Nanobody mutations against (S)-benzoin forming benzil reductase

The target was (S)-benzoin forming benzil reductase: MNYLIITGGTRGLGEEIVKSFAKEDTHIISIARGENQELQALVEARGGKFTPIQFDLADIEKVENLMEEVFHRIDKKSANSIHLVNNAGIVAPIKPIERCEAEEIIKSQHVNLVAPMLMISSFCKMTASLHCEKRVINVSSGAAKRPIFGWSSYGSSKAGLDLFSQGAALDQEKTEHPVKVLSFYPGIMDTDMQAEIRSSAKEDFINVETFQNYKEEGKLLPPKQVAEVVVQLLETDSFPNGEVVAVQDYL

The starting nanobody, numbered sequentially rather than by an antibody scheme: DVQLVESGGGLVQAGGSLRLSCAASGFTIRESTMYWGRQAPGKGREWVSGIFAGGDETAYASSVKGRFTISRDNAKNTLYLQMNNLKPEDTALYYCVKRSYAGDGDGSDGPVKDYWGQGTQVTVSS

All structures and effects on binding here were computed predictions, not measurements.

With the starting design as the baseline, tyrosine in place of Asp106 raised predicted affinity. In CDR3, the aspartate had only grazed the target. The tyrosine lay against target Arg33, Ile90 and Lys107 and hydrogen-bonded to Asp56, while its backbone bonded to Arg11. Binder Ser108 and Asp109 also gained contacts. A ring with a polar tip apparently suited this partly greasy, partly charged site, and the mutant became the working design.

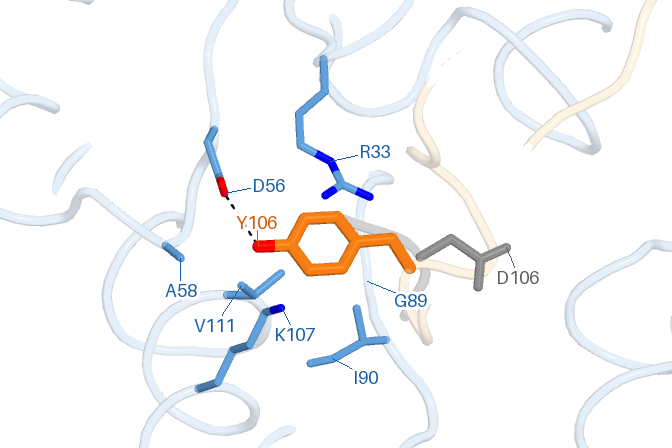
Tyrosine (orange) in place of Asp106 (gray), with target residues including Arg33, Asp56, Ile90 and Lys107 in blue. Dashes in these pictures mark polar contacts in a single prediction; the discussion ignores those that don't recur across predictions.

The mutant with isoleucine in place of Gly50 was predicted to bind far worse. This CDR2 glycine had just brushed target Glu38, and the mutant could not be placed reliably on the target. There was probably no room for a branched side chain.

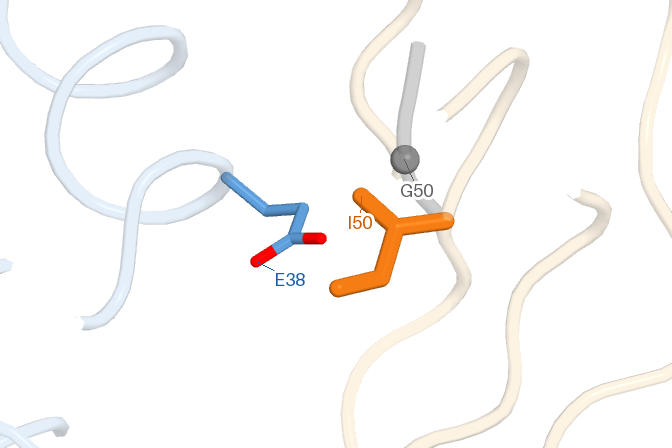
Isoleucine in place of Gly50, with target Glu38.

Phenylalanine in place of Asp109 sharply lowered predicted affinity. The CDR3 aspartate had rested against target Ala32 and Arg33 and hydrogen-bonded with the latter. No dependable complex emerged with the ring, which was bulkier and could not supply the side-chain hydrogen bond.

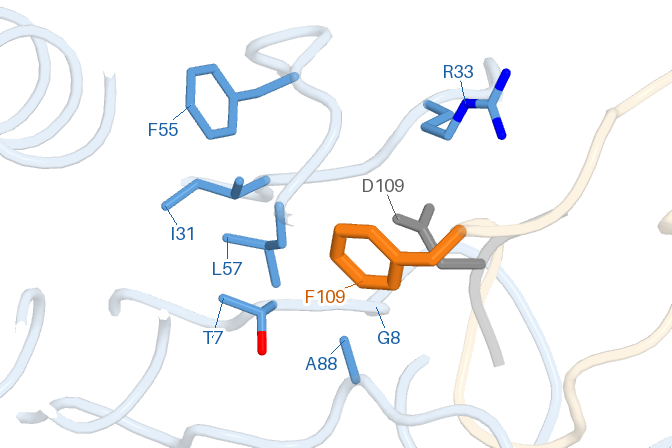
Phenylalanine in place of Asp109, with target Gly8, Ile31, Arg33 and Phe55.

For aspartate in place of Arg99, the direction of predicted binding was steeply downward. The CDR3 arginine had formed a salt bridge with target Glu38, whereas the mutant had no convincing binding position. Reversing the charge presumably turned attraction into repulsion.

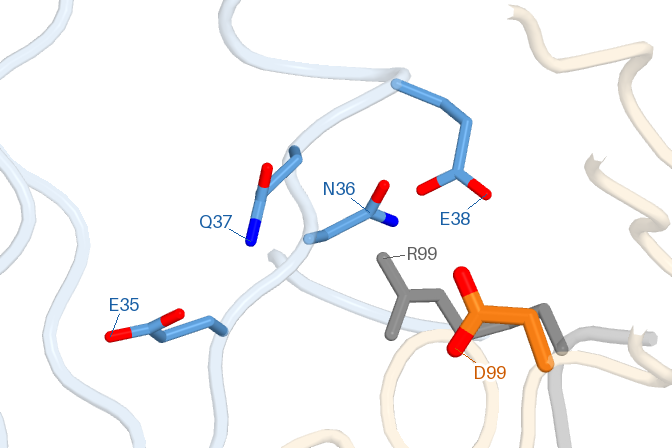
Aspartate in place of Arg99, with target Glu35 through Glu38.

The mutant with valine in place of Pro111 was dropped, with much weaker predicted binding. The CDR3 proline had leaned on target Arg33, but the valine made no lasting contact. Binder Ser108, Asp109 and Val112 lost contacts too, suggesting that the surrounding loop had been disturbed.

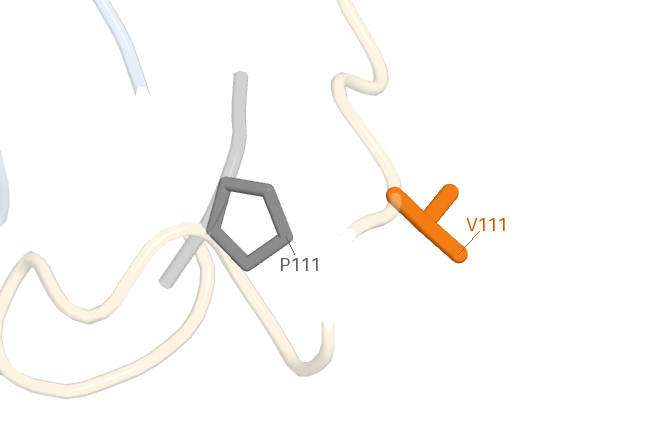
Valine in place of Pro111, with the old binder overlaid on the new pose and no target residue near enough to draw.

Predicted binding with valine in place of Ser108 trailed far behind that of the working design. The CDR3 serine had hydrogen-bonded to the backbone of target Gly89, which a valine side chain cannot do. The binder shifted, the valine met target Glu196, and binder Tyr106 lost hold of target Asp56 and Lys107. The position seemed to need a polar group.

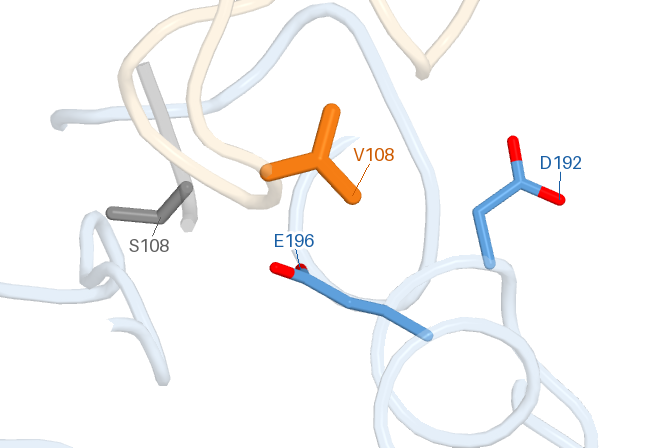
Valine in place of Ser108, with target Asp192 and Glu196 and the old binder overlaid on the new pose.

Relative to the working design, isoleucine in place of Tyr101 greatly lowered predicted affinity. The CDR3 tyrosine had lain against target Arg11 and hydrogen-bonded to the Thr10 backbone. The isoleucine instead contacted target Asp192 as the binder moved, and binder Asp104 lost its salt bridge to target Arg33. A flat ring against the arginine may have helped hold the loop in position.

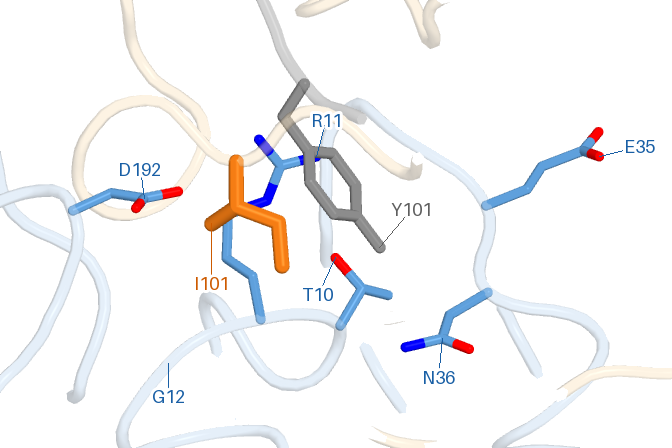
Isoleucine in place of Tyr101, with target Thr10, Arg11 and Asp192.

The mutant with lysine in place of Phe52 was expected to bind far worse. This CDR2 ring had nestled among target Glu15, Lys19, Glu38, Leu39 and Leu42, and with lysine the complex was uncertain. A flexible, charged chain was probably a poor partner for the leucines, despite the nearby glutamates.

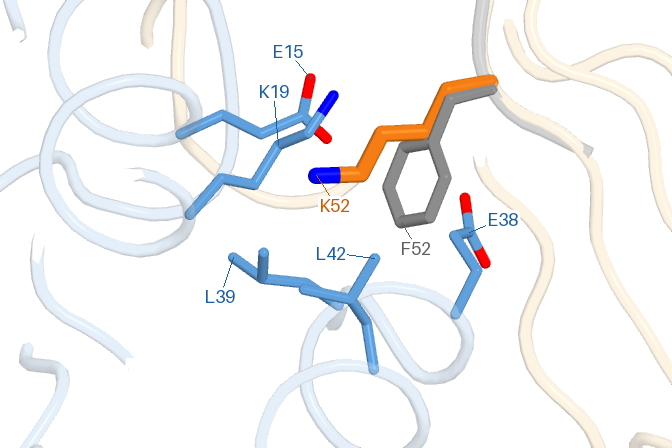
Lysine in place of Phe52, overlaid on the earlier design's pose, with target Glu15, Lys19, Glu38, Leu39 and Leu42.

Tryptophan in place of Tyr101 left predicted affinity about unchanged. It kept the contact with target Arg11 but not the hydrogen bond to Thr10, while binder Asp109 traded a contact with target Arg33 for one with Gly8. Set beside the isoleucine result, this suggested that the ring mattered more than the hydroxyl. The working design retained tyrosine.

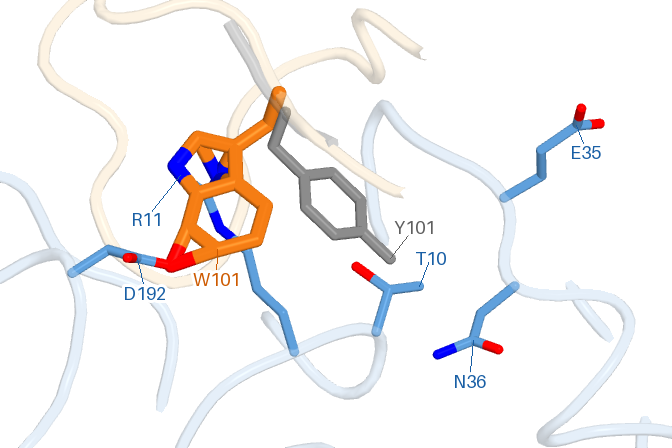
Tryptophan in place of Tyr101, with target Thr10, Arg11 and Glu35.

With isoleucine in place of Arg99, predicted binding went sharply down. Isoleucine could not replace the salt bridge to target Glu38, and no reliable complex was found. Since a neutral residue also fared badly, losing the long, positive side chain seemed damaging even without repulsion.

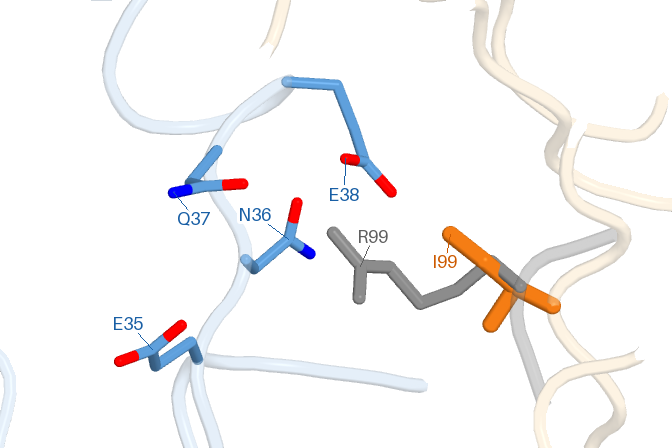
Isoleucine in place of Arg99, overlaid on the earlier design's pose, with target Glu35 through Glu38.

The mutant with tyrosine in place of Phe52 was discarded, as it was predicted to bind much worse. Although it added only a hydroxyl, it had no trustworthy placement on the target. The site around target Leu39 and Leu42 may have been too tight or too nonpolar for that group.

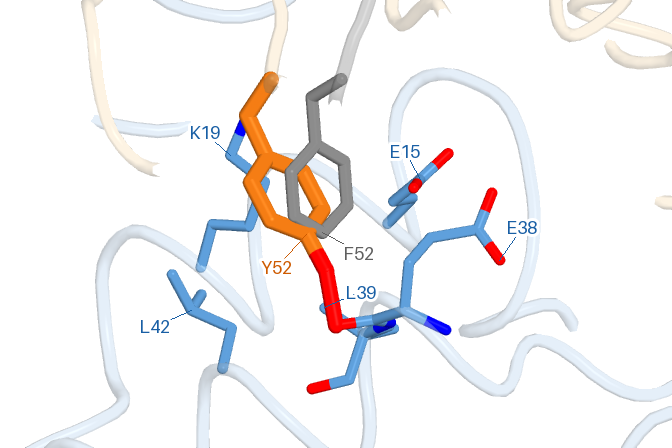
Tyrosine in place of Phe52, with target Glu15, Lys19, Glu38, Leu39 and Leu42.

Modelled binding with valine in place of Glu57 fell short of the working design's. The CDR2 glutamate had formed salt bridges with target Lys19 and Arg46 and touched Leu42. Valine kept only the leucine contact, so the lost charge pairing likely explained the decline.

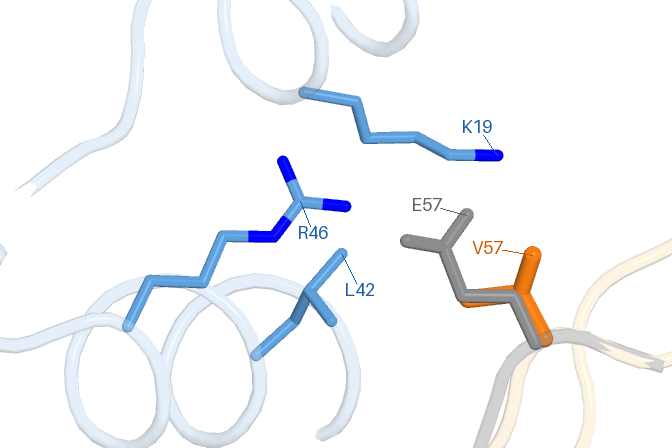
Valine in place of Glu57, with target Lys19, Leu42 and Arg46.

Against the same baseline, leucine in place of Phe52 lowered predicted affinity severely. Again no credible complex formed, although leucine is also hydrophobic. Together with lysine and tyrosine, this suggested that the patch around target Leu39 and Leu42 needed both the shape and the nonpolar character of phenylalanine.

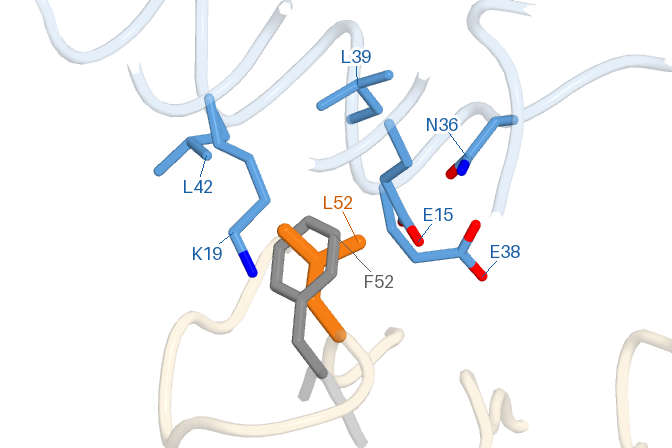
Leucine in place of Phe52, with target Glu15, Lys19, Glu38, Leu39 and Leu42.

The mutant with isoleucine in place of Gly107 was predicted to bind better. The CDR3 glycine had offered a backbone hydrogen bond to target Arg11. The isoleucine bonded backbone to backbone with target Gly89 instead and fitted against Ile90, Val91 and Met193, probably filling an empty hydrophobic space. Binder Ser108 gave up its bond to target Gly89 and came against Gly8. The mutation joined Tyr106 in the working design.

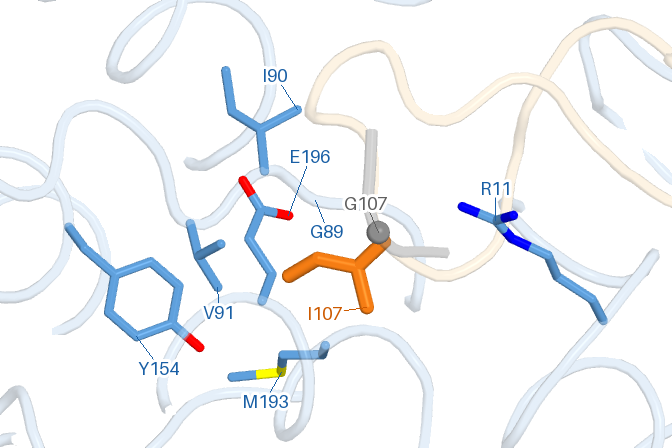
Isoleucine in place of Gly107, with target Gly89, Ile90, Val91, Tyr154 and Met193.

Asparagine in place of Ser108 raised predicted affinity. By then the serine touched target Gly8 and hydrogen-bonded to Asn87. Asparagine kept these contacts, sat closer against Asn87 and added a bond to the target's Leu13 backbone, though binder Tyr106 lost its backbone bond to target Arg11. The longer amide apparently reached polar partners that serine could not reach and valine could not satisfy. It was carried into the working design.

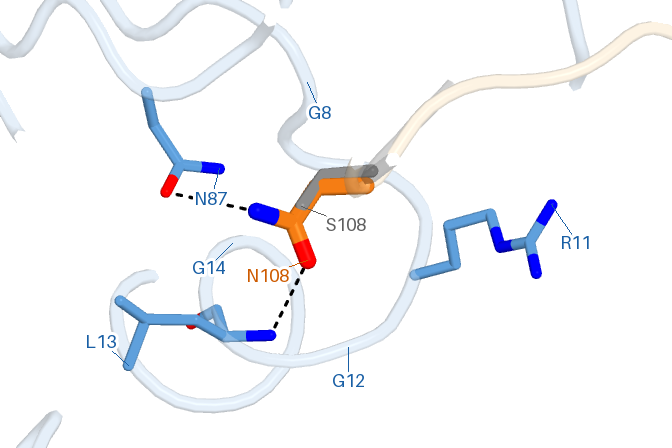
Asparagine in place of Ser108, with target Gly8, Leu13 and Asn87.

For isoleucine in place of Pro111, predicted binding moved neither clearly up nor down. Like proline, it rested on target Arg33, and binder Asn108 gained a bond to the target's Asn87 backbone. Proline stayed, though it was evidently not essential here. The earlier valine may have been too short, or the loop less well anchored then; the contacts did not settle which.

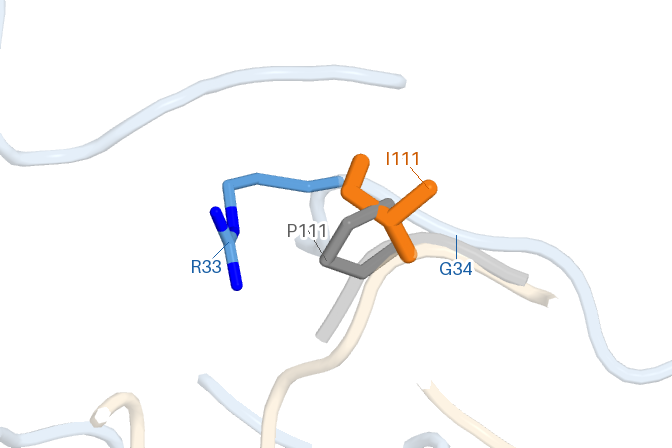
Isoleucine in place of Pro111, with target Arg33 and Gly34.

The best design carried Tyr106, Ile107 and Asn108. It had a confidently modelled interface and was predicted to bind far better than the starting nanobody.

Its sequence: DVQLVESGGGLVQAGGSLRLSCAASGFTIRESTMYWGRQAPGKGREWVSGIFAGGDETAYASSVKGRFTISRDNAKNTLYLQMNNLKPEDTALYYCVKRSYAGDGYINDGPVKDYWGQGTQVTVSS

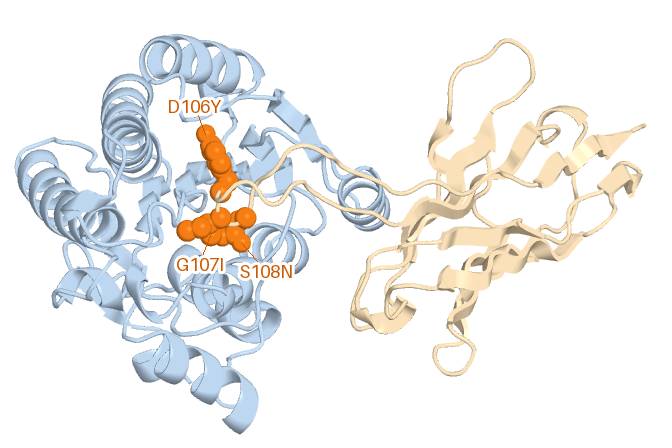
The final complex, with the target pale blue, the binder pale orange and side chains that differ from the start as orange spheres.

Against the target's helices, the predictions favored keeping binder Phe52 by target Leu39 and Leu42, a tiny Gly50 and positive Arg99 by target Glu38, and negative Glu57 facing target Lys19 and Arg46. Against its loops, they favored an aromatic ring at binder position 101 by target Arg11, tyrosine at 106 reaching target Asp56, a hydrophobic side chain at 107 near target Ile90 and Met193, and an amide at 108 by target Leu13 and Asn87. Binder Asp104, Asp109 and Pro111 held target Arg33, with isoleucine tolerated at 111. The changes predicted to be worth avoiding were bulk at binder positions 50 and 109, loss of charge at 57 or 99, isoleucine at 101, valine at 108 or 111, and even close substitutes for Phe52.